# Interface mutations in a minibinder against a bacterial FAD-dependent oxidoreductase

A helix-borne phenylalanine marks a hydrophobic patch on the target, a bacterial FAD-dependent oxidoreductase. The second strand of a 68-residue minibinder runs past it, pairing with target backbone on both sides. All structures and binding effects described here are computed, not measured.

Target sequence: MTTFDAIIIGFGKGGKTLAADLANRNWKVAVVERSNKMYGGTCINIGCIPTKSLAQQAKKEQIKKVKDWSVQFNHYEQAIQQKDELITFLRQKNYNNLAQHKNIQVFNGTASFVSDHEVQVTSDKETTILSSSRIFINTGAEMIIPNITGIHESRHVYTSTSIMDLKKLPKRLAIIGGGYIGLEFASIYHQFGSEVTVLEGFTKFIAREDRDVA

Starting binder: GRIVESKTYRFPIDPDDEDSLPVILFGEEIYDEDGNKIYETTYVAKLVKDDDGNLQLEVTENLVDVSN

Predicted complex (target, then binder):
Amino acid sequence: MTTFDAIIIGFGKGGKTLAADLANRNWKVAVVERSNKMYGGTCINIGCIPTKSLAQQAKKEQIKKVKDWSVQFNHYEQAIQQKDELITFLRQKNYNNLAQHKNIQVFNGTASFVSDHEVQVTSDKETTILSSSRIFINTGAEMIIPNITGIHESRHVYTSTSIMDLKKLPKRLAIIGGGYIGLEFASIYHQFGSEVTVLEGFTKFIAREDRDVA
Amino acid sequence: GRIVESKTYRFPIDPDDEDSLPVILFGEEIYDEDGNKIYETTYVAKLVKDDDGNLQLEVTENLVDVSN
Repeated sequence: MTTFDAIIIGFGKGGKTLAADLANRNWKVAVVERSNKMYGGTCINIGCIPTKSLAQQAKKEQIKKVKDWSVQFNHYEQAIQQKDELITFLRQKNYNNLAQHKNIQVFNGTASFVSDHEVQVTSDKETTILSSSRIFINTGAEMIIPNITGIHESRHVYTSTSIMDLKKLPKRLAIIGGGYIGLEFASIYHQFGSEVTVLEGFTKFIAREDRDVA
Repeated sequence: GRIVESKTYRFPIDPDDEDSLPVILFGEEIYDEDGNKIYETTYVAKLVKDDDGNLQLEVTENLVDVSN
């Protein structure tokens, strides 16, 4: 059992800021993050940063006025590669900014409470019990992941998160729902060269652009 | 939860390019004034053939009442 002045559950923007502030005040701080692919939080790893990276690259594609599919295909692959490199760099930078502080220790595992002052951290390899009178929960906002049944083929059905793993520029792309965010993905793929169809779904917010497959 | 409304979409699939049409499904959650979830969407996706034997991706979006 290891005792800390504070335990912070979650490595998002709020958690890393609080950890740094307390550590600079000579507090011994434990930071617990479930996934080593989420250092830095949701925005950096699966949210707005990857989306804005692709949007920036798509804007460059529009300015170049490229109309050749094989060139557009290659530029999209390069944009995905650049997005992945940016995310990897930012993830490592955020980890290092905390883990290299003498007063901060980062634990990778699932946190669960054992008592009012004890947190169990479980990983694939070990279980550790951390103790502190001050426990902060900062797990950040969760992306909506819809319940999808039936088809098991990933090449046709995607979420906003899983589409970021699509390495090949699709000739056609369909989007159901998502409001403003759905329109942002539509703009990105249209600018890279895809034919995009947007369907409103059940959202109460009316999309500004609604086009059916002709 | 009970399905209160459904929408079904069909997208033609190019048999010569099975990677030709990704579909992004966002999902929706609807809350009342007190912050209780009252509706959410679910999806059923499957590959079907039309009357001419052409491959279609069929996506059914269900609006589900979860307000127990």

Mutations always refer to the binder. Each mutant is made from and compared with the current lead, initially the starting binder.

## Strand 2, its flanking loops and strand 4

When E18Y, V23M and I24F are introduced, predicted binding declines sharply. Originally, loop residue E18 forms a salt bridge with target R155, while on strand 2, V23 rests against target A174 and I176, and I24 against target I163, I175 and F185. The mutant cannot be placed reliably. Larger side chains may crowd the strand, but no single mutation can be blamed.

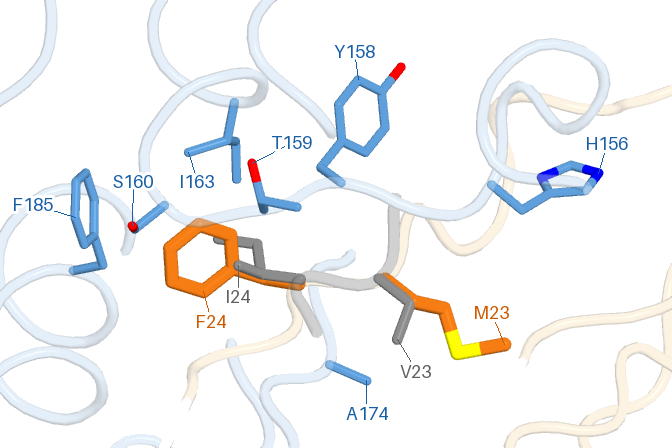
Binder I24F and V23M are shown near target H156, Y158, I163 and F185, with old side chains gray, new ones orange and target residues blue. In every panel, a dashed line is a polar contact in that particular model; the description keeps to bonds found in a majority of the models.

The S20G and Y43E mutations compromise predicted affinity and are discarded. On strand 4, E43 keeps the backbone pairing with target N147 and T149 but loses the ring's contact with target P146, plausibly because a carboxylate suits this nonpolar surface poorly. In the loop, G20 gives up a hydrogen bond to target R172, and binder E18 and E28 also lose polar contacts, so the cost may be shared.

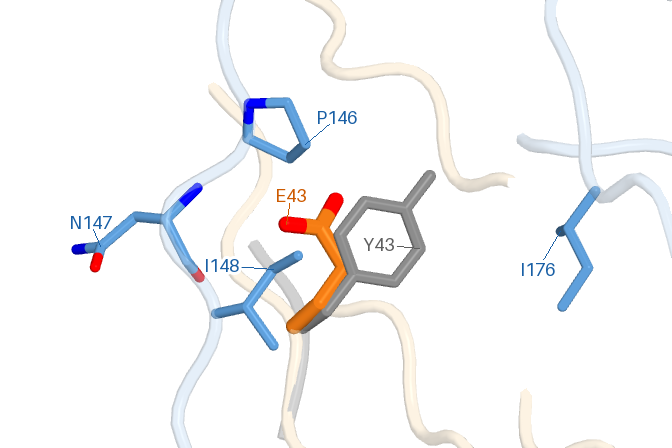
Binder Y43E is shown with target P146, N147, I148 and I176.

Introduced together, D19Y, I24L and E28R give an improved predicted affinity, and this mutant becomes the current lead. Loop residue 19 trades a salt bridge with target R155 for packing against R155 and L166. L24 stays in the hydrophobic patch, exchanging target L173 for Y158. On strand 3, R28 lies against target G177 and F205, while binder I30 and Y39 newly reach target K204. Broader packing may explain the gain, although no mutation is isolated.

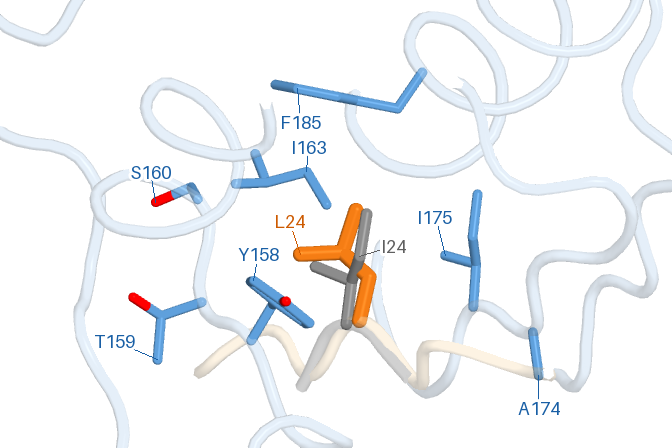
Binder I24L is shown among target Y158, T159, I163, I175 and F185.

The mutant carrying E18P and G27A is predicted to be strongly affinity-lowering and is set aside. In the loops flanking strand 2, the lead's E18 leans on target R155 and G27 grazes target I144 and P146. No trustworthy bound arrangement emerges for the mutant. Both mutations restrict backbone geometry, which might keep the strand from seating.

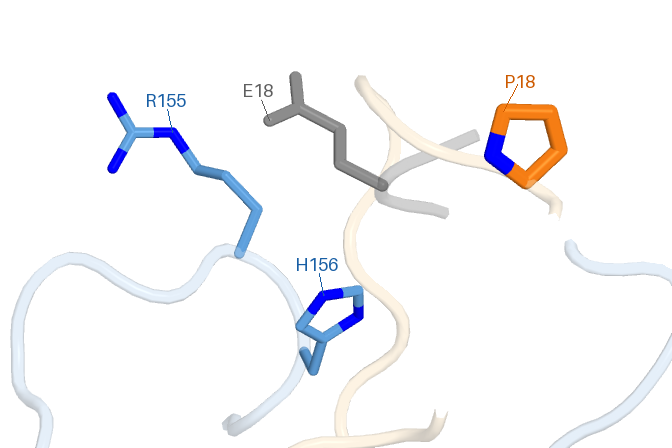
Binder E18P is shown near target R155 and H156, with the mutant superimposed on the earlier design's pose.

Given K7W and Y43N, modelled binding drops, and the lead is unchanged. On strand 1, W7 reproduces the lysine's contacts with target G201 and F202. N43 retains the strand pairing but loses packing against target I148 and I176, along with the hydrogen bond to the I176 backbone. Together with Y43E, this suggests that the tyrosine's reach and aromatic surface matter, though neither replacement is tested alone.

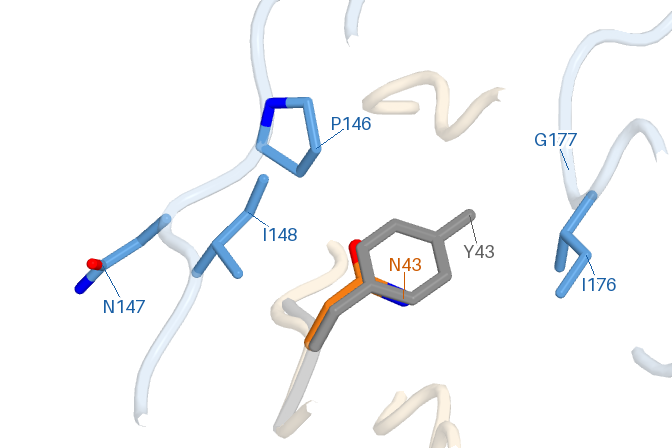
Binder Y43N is shown with target P146, N147, I148 and I176.

## The entry to strand 2 and the outer strands

For S20D with P22A, the computed affinity moves up, and both mutations enter the current lead. S20 only brushes target R172, whereas D20 forms a salt bridge and a backbone hydrogen bond with it. A22 still contacts target Y158 and P170 and also bonds to the R172 backbone, plausibly through the amide hydrogen that proline lacks. Binder P12 newly engages target R172, and binder D17 and Y19 engage target K171.

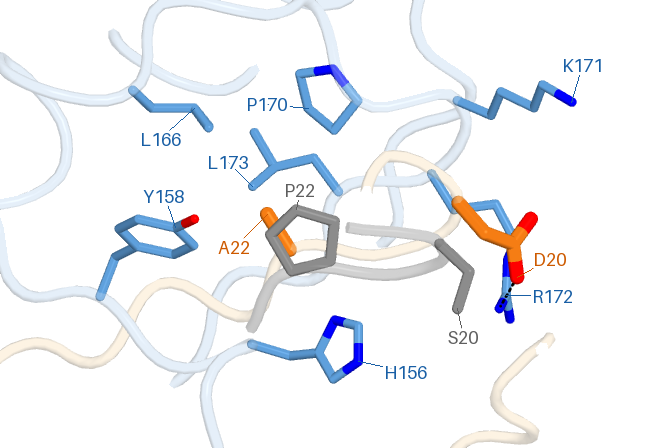
Binder P22A and S20D are shown with target Y158, P170, K171 and R172.

When D20M, E29D and E61D are introduced, predicted binding holds steady, so the lead is kept. M20 loses the salt bridge to target R172 but preserves the backbone bond, suggesting that the charge is dispensable. The shortened acids on strands 3 and 5 still touch target I144 and F202, respectively.

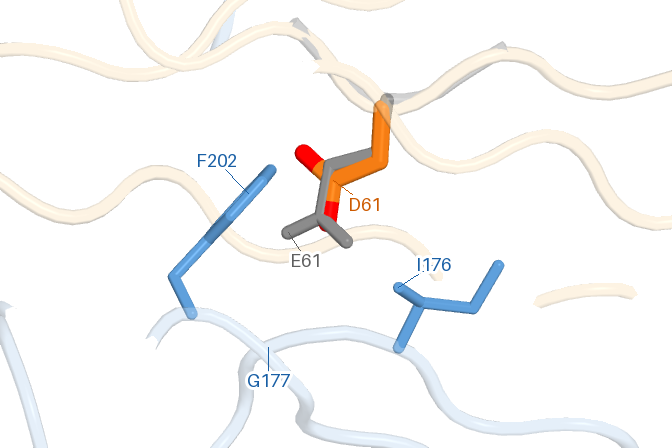
Binder E61D is shown with target I176, G177 and F202.

The P12L, A45V and E61A mutations leave predicted affinity about the same and are not adopted. On strand 1, L12 keeps its backbone bond to target R172, and on strand 5, A61 still meets target F202. V45 on strand 4 shifts a backbone bond from target S154 to I151 and reaches target V157 as binder L57 leaves it, perhaps an even exchange.

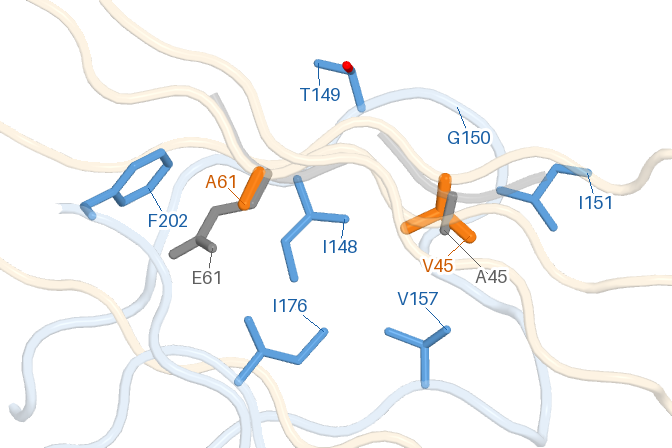
Binder A45V and E61A are shown with target T149, I151, V157 and F202.

Introduced into the lead, K7F, D20Y and R28G give a conserved predicted affinity and are not carried forward. F7 loses the hydrogen bond to target G201, and Y20 replaces its salt bridge with packing against target K171 and R172. G28 forfeits the arginine's salt bridge to target E200 and its contacts with G177 and F205. Binder E61 gains contacts with target G201 and F202, but the contacts do not fully explain this tolerance.

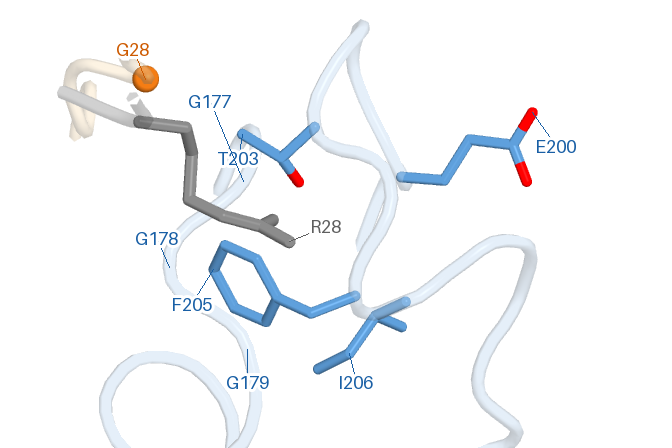
Binder R28G is shown with target G177, E200, T203 and F205.

The mutant with D20S, A22G and A45V is classed as affinity-preserving in the prediction, leaving the lead in place. S20 and G22 retain their backbone pairing with target R172, despite losing the salt bridge and the packing against target Y158 and P170. V45 again reaches target V157. The earlier gain here may therefore owe more to backbone pairing than to particular side chains.

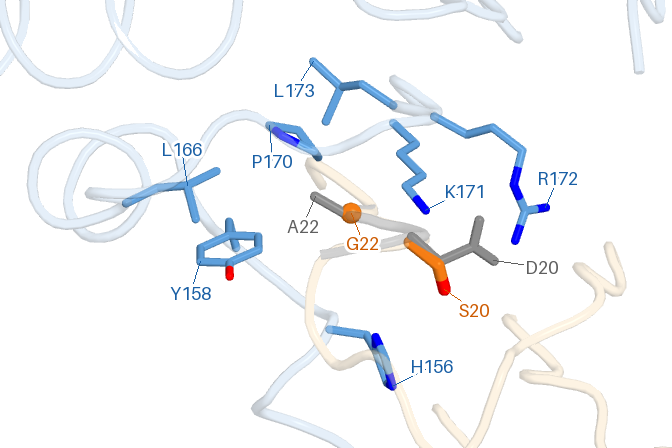
Binder A22G and D20S are shown with target Y158, P170, K171 and R172.

## The exit from strand 2 and the interface rim

With P12I, L25F and G27E, modelled binding stays level, and the lead stands. On strand 2, F25 keeps target I148 and V157 while exchanging I176 for Y158 and T159, so this position appears to accommodate a larger hydrophobe. I12 retains its backbone bond to target R172. E27, like glycine, only skims target I144 and P146. Its tolerance points toward E18P as the likelier cause of the earlier decline with G27A.

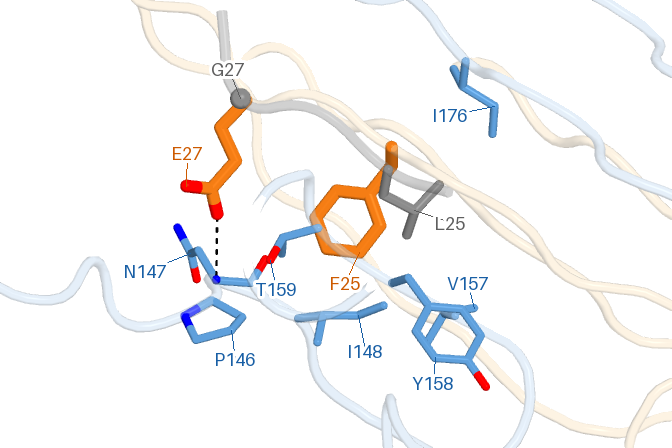
Binder L25F and G27E are shown with target P146, I148, V157, Y158 and I176.

When Y9E, D20Y and I30Y are introduced, expected binding changes little, and none is retained. On strand 1, E9 keeps target L199 but loses I176. Y20 lies against target K171 and R172, hydrogen bonding to the latter, while Y30 on strand 3 moves from target K204 and F205 to I206. These outer contacts seem adaptable.

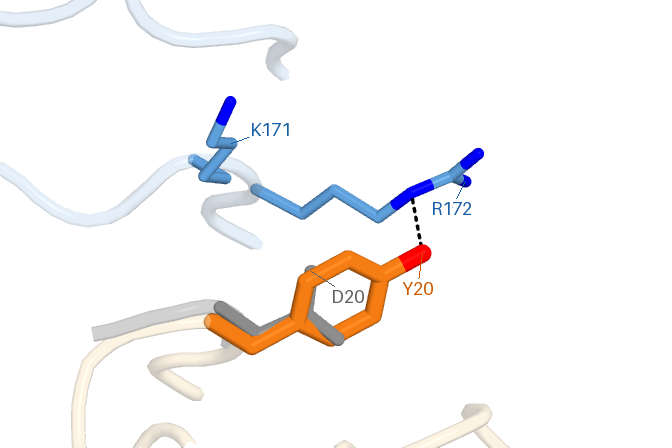
Binder D20Y is shown with target K171 and R172.

The K7R and Y19D mutations spare predicted affinity without displacing the lead. R7 remains against target F202 but loses G201. D19 keeps both the tyrosine's contact with target K168 and its backbone bond to target K171, suggesting that this loop position does not need a ring.

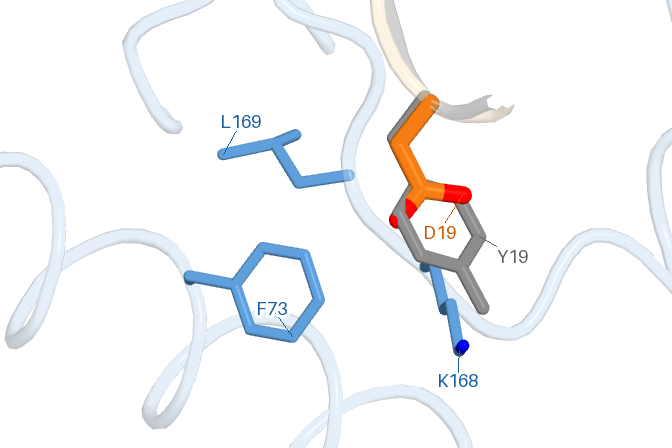
Binder Y19D is shown with target F73, K168 and L169.

Introduced as a set, Y19Q, D20F and I30V give a similar computed affinity, and the lead is retained. Q19 adds contact with target F73 and a hydrogen bond to the target L169 backbone. F20 rests against target R172, keeping the backbone bond without the salt bridge, and the shorter V30 holds target F205 but loses K204. Small gains and losses may cancel.

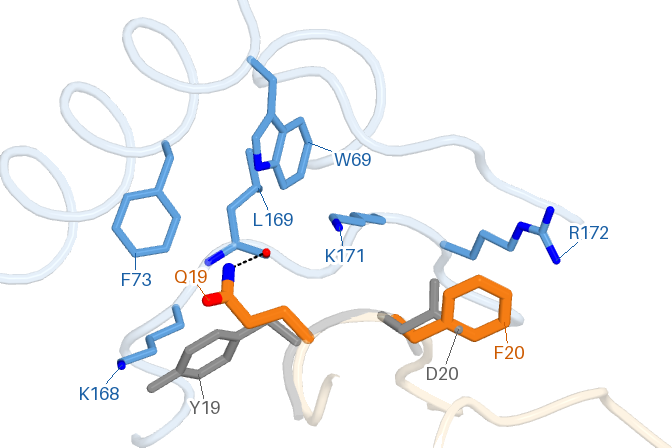
Binder Y19Q and D20F are shown with target F73, K168, L169 and R172.

The mutant combining Y9R and Y39A is predicted to be affinity-preserving and is not taken up. R9 keeps contact with target I176 and L199, presumably through its aliphatic stem, and adds a hydrogen bond to the target E200 backbone. On strand 4, A39 no longer reaches target K204, and binder R28 loses its salt bridge to target E200, with no evident net cost.

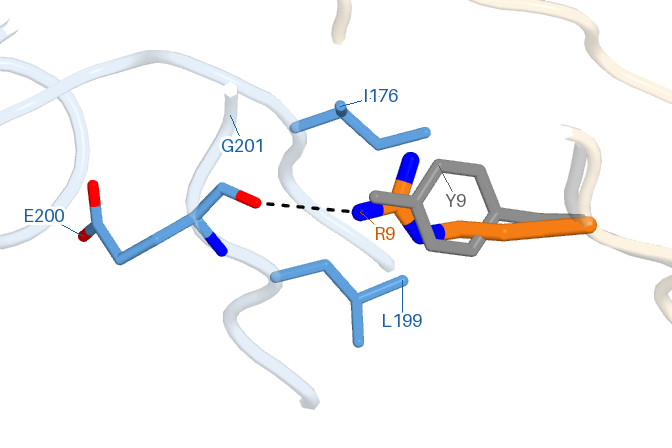
Binder Y9R is shown with target I176, L199, E200 and G201.

## The interface as a whole

The best design carries D19Y, S20D, P22A, I24L and E28R. Its predicted binding is far better than that of the starting binder, and its interface is modelled with confidence.

Final binder: GRIVESKTYRFPIDPDDEYDLAVLLFGREIYDEDGNKIYETTYVAKLVKDDDGNLQLEVTENLVDVSN

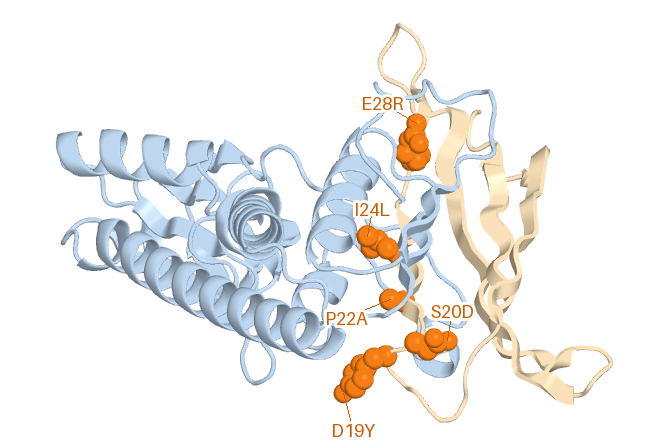
The whole final complex is shown with the target pale blue, the binder pale orange and side chains that differ from the start as orange spheres.

The predictions favor a binder strand that pairs with target H156 and Y158 on one side and R172, A174 and I176 on the other. Binder positions 23 to 26 supply its hydrophobic side chains, with L24 and the never-varied F26 against target F185. A small, non-proline residue at binder position 22 appears to extend the pairing. On strand 4, tyrosine is favored at position 43, where it spans target P146, I148 and I176.

Binder positions 7, 9, 12, 19, 20, 30 and 61 accept varied side chains, and the salt bridges from positions 20 and 28 appear dispensable. The predictions argue against short polar replacements for binder Y43, against enlarging positions 23 and 24 together, and against proline or tyrosine at position 18. Each of these cautions rests on mutants with several changes.